Engineer: An aspartate sits on a helix beside an alanine and two isoleucines, a negative charge on a greasy patch. It belongs to our target, a transcriptional regulator from Bacillota, and the binder is a nanobody.

Target sequence: MYNRIKDLCEKKGLNGKEFGALLGLKKSPLTDWKNEKAKPTVEQVIAMCDIFATTAEYIIFGKECTELSKEENSIIMAYRKADPAIQQATKKLLDIPEITSQRVEGEELSSSRTG

Starting nanobody: QVQLVESGGGLVQPGGSLRLSCAASGSISGINVMGWYRQAPGKQRELVAHIYSRLVGLYADSVKGRFTISRDNAKNTVYLQMNSLKPEDTAVYYCNEINLYDDPYSGGGSRLYYSWGQGTQVTVSS

Here is the predicted structure of the unmutated complex.
């Protein structure tokens, strides 16, 4: 966590004092976070998401995520709940190529006895 | 340049409530942090609260649980709800904004710019 926050500060050209000021602090919190004398609060993490235009998942876990629109999220959720036949038809309709996952059709192998 | 106009100050009894408003106008670019500071006579200006565009508030310990900062991004207005007011809350309250601009003329760094309102007096007295 600390190393990612430090890197984000460096990319913005913020010294610790300036970063502390953006969080409403009199002093830089970076030394205490580096030495594990304190941890960022949830509220501070949310504030850092705004300051650095990033996500809490990146700050906390180092995972990079692509944000999706509400419409895109709704499509994904509907796809996940759809029957395998509908999922396969949707992929064909959208001309989606095979991805590096374990399998093209997912769970359909046990039901493909027709051939 | 951002212009900040405060309102809502006044005289109130201990235990009372006030709501401060701050309207921001002008061009805003880069990171935008808004907040309230206060200055009592003979003291340095101190933080009361900051609010971020994701609507999270960060508070000074002396006001946690009593004050609530909020923000209407559509109106570009920040509010401070002050409850359970104490005489030690007596001060001039200043709205502020902190902007972090990428300045191409400063050699490739970002710069912090502070904007302040004119202040509004809050007096808590019997």
């Amino acid at each position: 966590m600390y190393n990612r926050i430090k890197d984000l500060c460096e990319k913005k050209g913020l010294n610790g004092k300036e970063f502390g000021a953006l969080l409403g602090l009199k002093k830089s919190p970076l030394t205490d976070w580096k030495n594990e004398k304190a941890k960022p609060t949830v509220e501070q993490v949310i504030a850092m998401c705004d300051i650095f235009a990033t996500t809490a998942e990146y700050i906390i876990f180092g995972k990079e995520c692509t944000e999706l629109s509400k419409e895109e999220n709704s499509i994904i959720m509907a796809y996940r709940k759809a029957d395998p036949a509908i999922q396969q038809a949707t992929k064909k309709l959208l001309d989606i190529p095979e991805i590096t996952s374990q399998r093209v059709e997912g769970e359909e192998l046990s039901s493909s006895r027709t051939g | 340049q951002v212009q900040l106009v405060e309102s809502g100050g006044g005289l109130v009894q201990p235990g009372g409530s006030l709501r401060l408003s701050c309207a921001a106008s002008g061009s805003i670019s880069g990171i935008n942090v808004m907040g309230w500071y206060r200055q009592a006579p003979g003291k340095q200006r101190e933080l009361v609260a900051h609010i971020y565009s994701r609507l999270v508030g960060l508070y000074a310990d002396s006001v946690k649980g009593r004050f609530t900062i909020s923000r209407d991004n559509a109106k570009n207005t920040v509010y401070l709800q002050m409850n359970s007011l104490k005489p030690e809350d007596t001060a001039v309250y200043y709205c502020n904004e902190i902007n972090l601009y990428d300045d191409p003329y400063s050699g490739g760094g970002s710069r912090l710019y502070y904007s302040w309102g004119q202040g509004t007096q809050v007096t808590v007295s019997s």

How do they meet?

Analyst: All structures and binding effects here are computed, not measured. Numbering runs sequentially along each chain, with no antibody scheme. The nanobody's CDR2 lies against that aspartate, target D50, and nearby E43, I46 and A47. CDR1 touches target I51, while CDR3 reaches target K12, L14, E18 and L22.

Engineer: The first trial is I31Y+V56A. Binder I31 rests on target I51, and V56 on target E43, I46 and A47. What happens?

Analyst: Predicted binding is stronger, making this the best design so far. Y31 still lies against target I51 but also packs on D50 and hydrogen-bonds to it, while A56 only grazes I46. Tyrosine's ring and hydroxyl plausibly suit this mixed surface, though either mutation could be responsible.

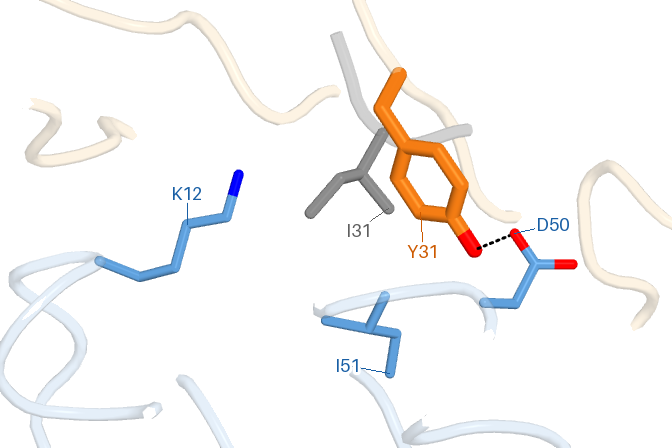
I31Y near target K12, D50 and I51, with the old side chain gray, the new one orange and target residues blue. The close-ups each come from a single predicted structure, whose polar contacts are dashed; the text goes by what most predictions agree on, which may be fewer bonds.

Engineer: What about Y31P+Y114A? That replaces the new tyrosine and a CDR3 tyrosine lying against target A21.

Analyst: Predicted affinity is far lower, and no reliable pose emerges. Losing both rings probably costs packing, and proline cannot donate a hydrogen bond to target D50.

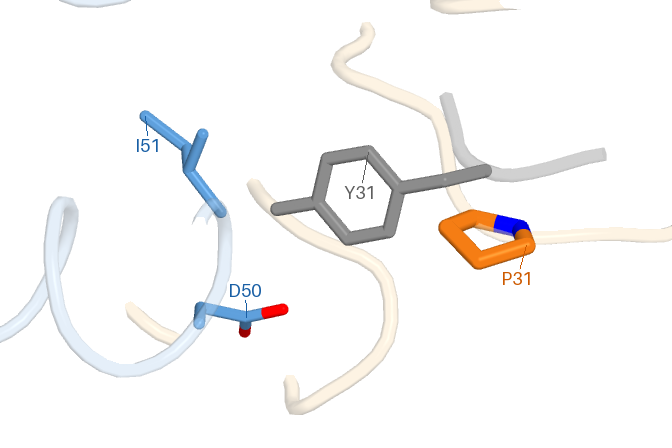
Y31P laid onto the earlier pose, beside target D50 and I51.

Engineer: Take H50L+L58H in CDR2. Binder H50 hydrogen-bonds to the backbone of target L22, and L58 contacts target E43 and Q44.

Analyst: This gives much weaker predicted binding, with the nanobody's placement uncertain. Leucine's side chain cannot make that hydrogen bond, and histidine may fit poorly at 58.

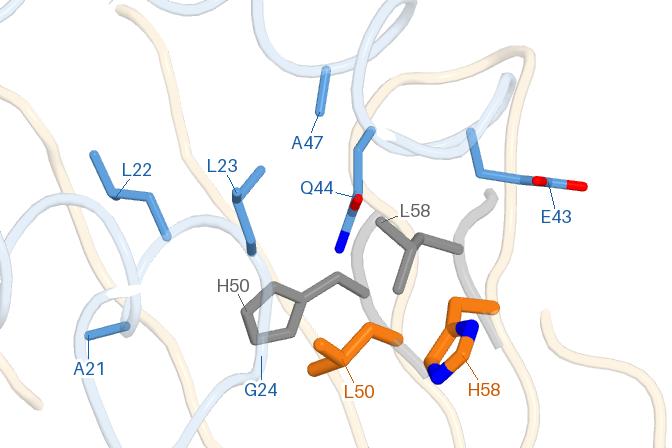
H50L+L58H with target L22, G24, E43, Q44 and their neighbors.

Engineer: And G57N+L100M+G108E? Binder G57 skims target E43, L100 now has no lasting contact, and G108 brushes target K11 and K12.

Analyst: Predicted affinity is much lower, without a trustworthy pose. Such faint contacts don't explain a loss that large.

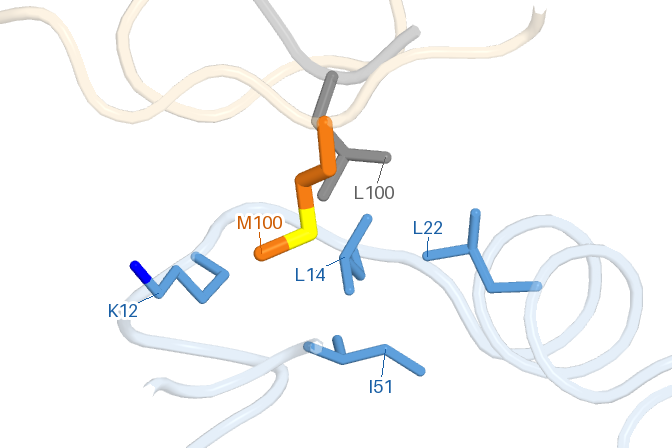
L100M near target K12, L14, L22 and I51.

Engineer: Y31E+Y114G changes the tyrosines touching target D50, I51 and A21. How does it fare?

Analyst: Predicted binding is far weaker, and the model settles on no clear arrangement. Glutamate may be repelled by target D50, while glycine offers no side chain to cover A21.

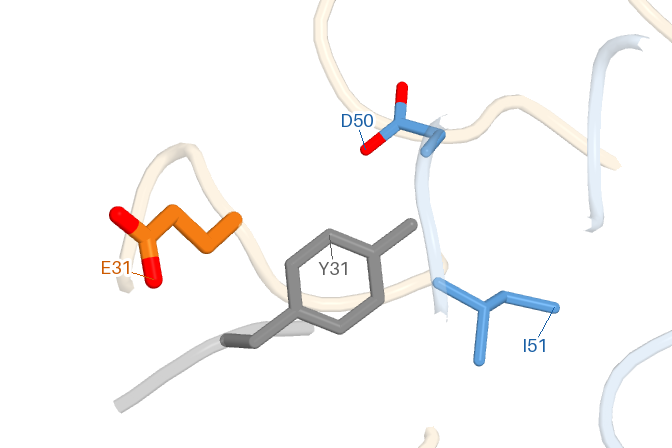
Y31E laid onto the earlier pose, next to target D50 and I51.

Engineer: Y31V+I98L replaces the tyrosine bonded to target D50, along with a CDR3 isoleucine resting on target L22.

Analyst: Predicted affinity is lower. V31 keeps target I51 but loses D50. L98 touches both target A21 and L22, and binder L100 regains an earlier contact with target L14. The added hydrophobic packing apparently doesn't make up for the tyrosine, although the two effects aren't separated.

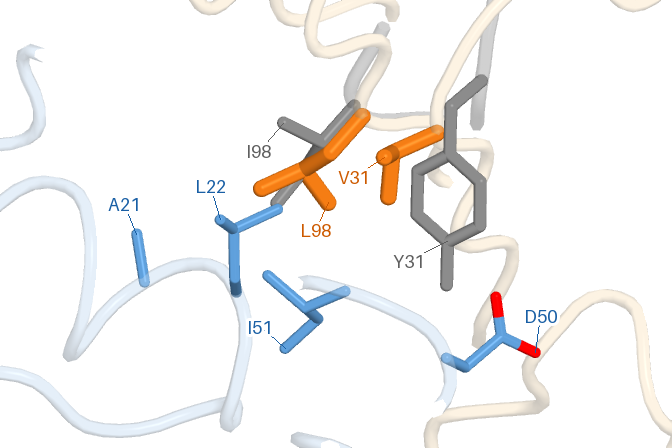
Y31V+I98L with target A21, L22, D50 and I51.

Engineer: What of L55G+L58T in CDR2? Binder L55 makes no consistent contact, and L58 sits against target E43 and Q44.

Analyst: Stronger predicted binding makes this the best design so far. The G55 backbone hydrogen-bonds to target D50, and T58 packs against target E43 and I46. Binder Y31 and R54 gain hydrogen bonds to the backbones of target I51 and D50, respectively, while binder H50 loses its bond to target L22. Glycine's flexibility may let the loop close around the aspartate.

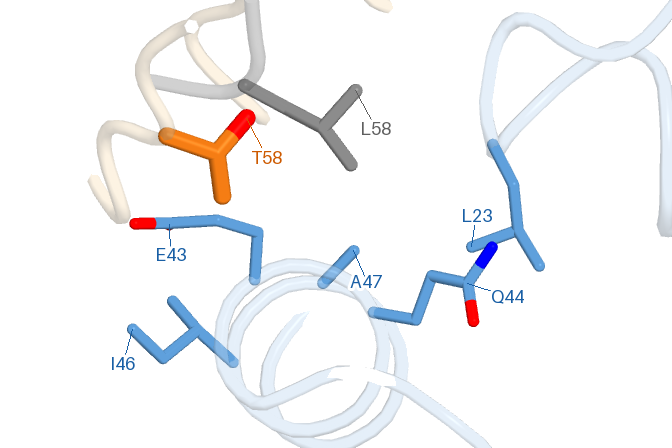
L58T among target L23, E43, Q44, I46 and A47.

Engineer: Now S53A+G55Y+R111S. Binder S53 and G55 bond to target D50 through their backbones. R111, in CDR3, forms a salt bridge with target E18 and bonds to the G13 backbone.

Analyst: The result is much lower predicted affinity and no dependable pose. Tyrosine could distort the turn at target D50, and serine lacks the charge to pair with E18.

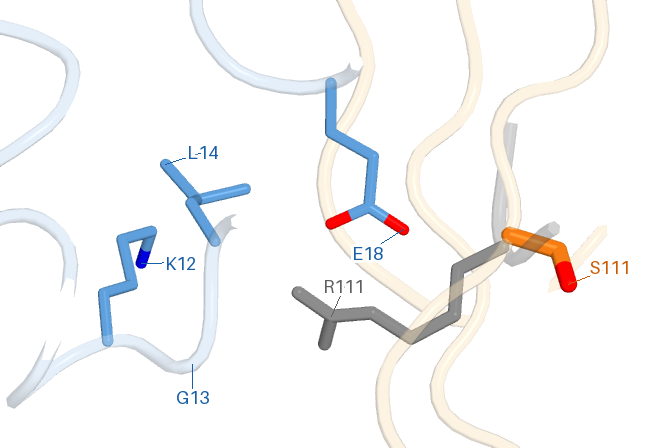
R111S laid onto the earlier pose, near target K12, G13, L14 and E18.

Engineer: How about G57R+L112A? Binder G57 lightly touches target E43 and I46, and L112 leans on target E18.

Analyst: Predicted binding is much weaker, with no convincing placement. Alanine probably gives up useful packing, and arginine may be hard to accommodate even near a glutamate.

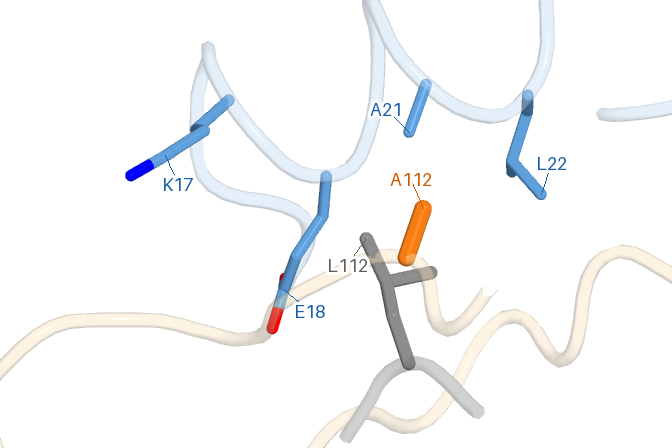
L112A laid onto the earlier pose, with target K17, E18, A21 and L22.

Engineer: Consider G57I+T58L+P104Y. Binder G57 grazes target E43 and I46, T58 packs against both, and P104 in CDR3 has no stable contact.

Analyst: Predicted affinity is higher, so this becomes the best design so far. The restored L58 touches target E43, but neither I57 nor Y104 holds a contact. Binder A56 now packs against target I46, binder H50 regains its bond to the target L22 backbone, and framework Q44 bonds to target K26. The benefit may be indirect, through loop shape. The contacts don't identify which mutation matters.

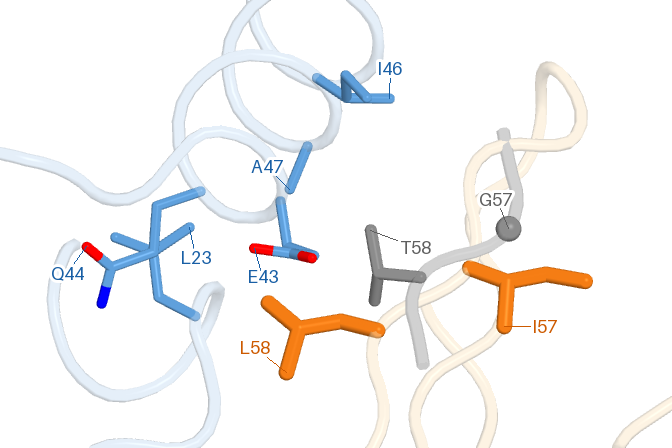
T58L+G57I with target L23, E43, Q44, I46 and A47.

Engineer: Next is S53G+D102P+G109Q. Binder S53 now just brushes target D50, D102 forms a salt bridge with target K12, and G109 skims target K12 and G13.

Analyst: Far weaker binding is predicted, and the pose shifts. G53 still brushes target D50, but P102 and Q109 hold no contact, and binder S110 loses its backbone-to-backbone bond with target K12. CDR3 seems to lose its grip on that lysine.

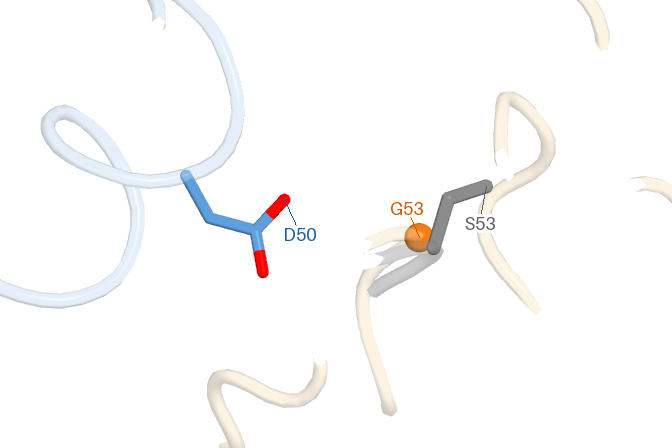
S53G beside target D50, with the old binder laid onto the new pose.

Engineer: And Y52D+G55N+D102W? Binder Y52 bonds to the target L22 backbone and covers target A47, D50 and I51. G55 bonds to target D50, and D102 pairs with target K12.

Analyst: Predicted affinity is far lower, leaving the pose unresolved. An aspartate at 52 would put negative charge near target D50 in place of a broad ring. Asparagine may alter the turn, and tryptophan cannot form the salt bridge.

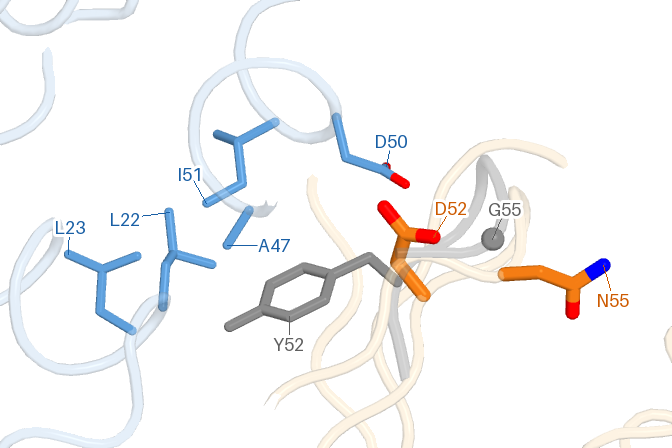
Y52D+G55N laid onto the earlier pose, with target L22, L23, A47, D50 and I51.

Engineer: Y31R+Y114N puts a positive charge at 31. Binder Y31 packs against and hydrogen-bonds to target D50 and I51, while Y114 rests on target A21.

Analyst: Binding is predicted to be much weaker. Neither new residue keeps a contact. Binder R54 loses its bond to the target D50 backbone, and D102 its salt bridge with target K12. Opposite charge apparently isn't enough here, at least with Y114 also gone.

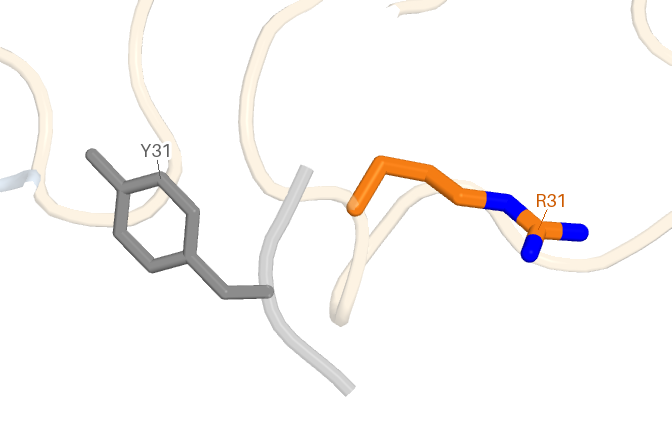
Y31R with the old binder laid onto the new pose, and no target residue close enough to draw.

Engineer: What does Y31P+R111K+Y114E do? The tyrosines touch target D50, I51 and A21, while binder R111 no longer holds a contact.

Analyst: It yields much lower predicted affinity. None of the replacements engages the target steadily, and binder R54 loses its salt bridge with target D50. The tyrosines are the likelier cause, but Y114 has only changed alongside Y31, so its own contribution is unknown.

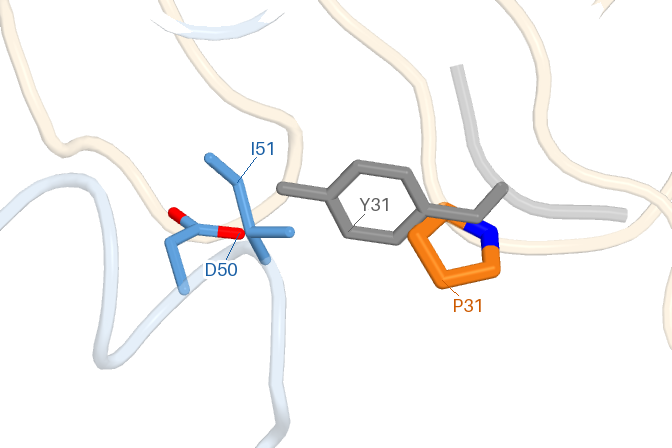
Y31P with target D50 and I51.

Engineer: Y31I+A56S restores the original isoleucine in place of the tyrosine on target D50 and I51. Binder A56 packs against target I46 and D50, and its backbone bonds to D50.

Analyst: Predicted binding is far weaker. S56 keeps those contacts, and both it and binder S53 add hydrogen bonds to target D50. However, I31 only grazes target K12 and I51, binder R54 loses its bond to the target D50 backbone, and D102 loses its salt bridge. Extra serine bonds seemingly cannot replace the tyrosine, though S56 may carry its own cost.

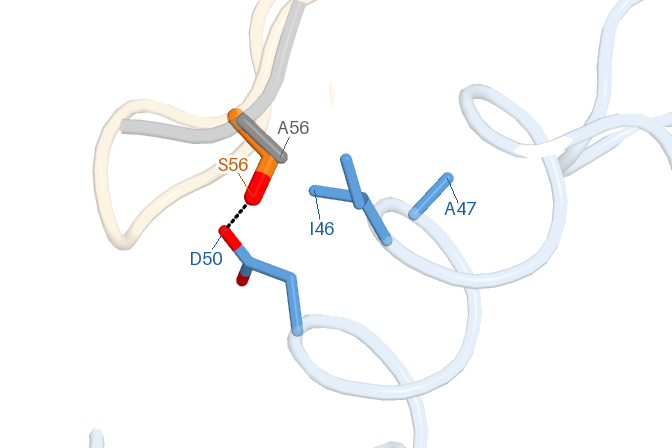
A56S near target I46, A47 and D50, with the old binder laid onto the new pose.

Engineer: Which design comes out best overall?

Analyst: The one carrying I31Y+L55G+V56A+G57I+P104Y, with leucine back at 58. Its predicted binding is much stronger than the starting nanobody's, and its modelled interface is confident.

Final nanobody: QVQLVESGGGLVQPGGSLRLSCAASGSISGYNVMGWYRQAPGKQRELVAHIYSRGAILYADSVKGRFTISRDNAKNTVYLQMNSLKPEDTAVYYCNEINLYDDYYSGGGSRLYYSWGQGTQVTVSS

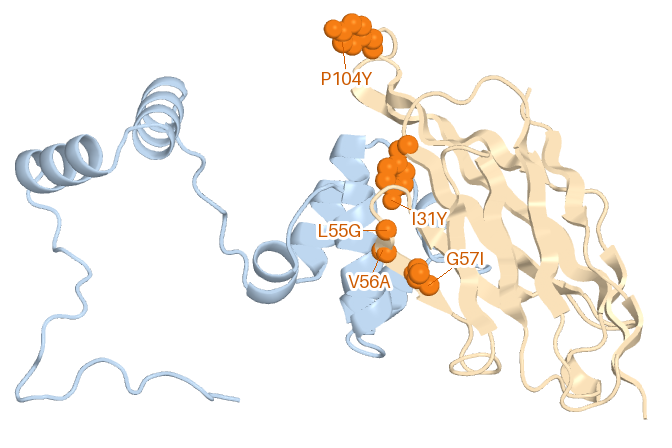
The final complex, with the target pale blue, the binder pale orange and side chains that differ from the start as orange spheres.

Engineer: So what does this target want from a binder?

Analyst: The predictions favor surrounding target D50 with both hydrogen bonds and packing. Binder Y31 and Y52 supply rings that cover it and target I51, R54 supplies a positive charge, and small G55 and A56 offer backbone hydrogen bonds. Binder H50 and Y52 also bond to the target L22 backbone.

Around that center, they favor hydrophobic I98, L112 and Y114 against target L22, E18 and A21, an acidic D102 and the S110 backbone at target K12, and L58 and K64 at target E43.

They disfavor replacing Y31, whether with proline, aliphatic or charged residues, along with placing acids near target D50, enlarging G55 or removing D102's charge. Every mutation came with others, so these preferences remain inferences about combinations.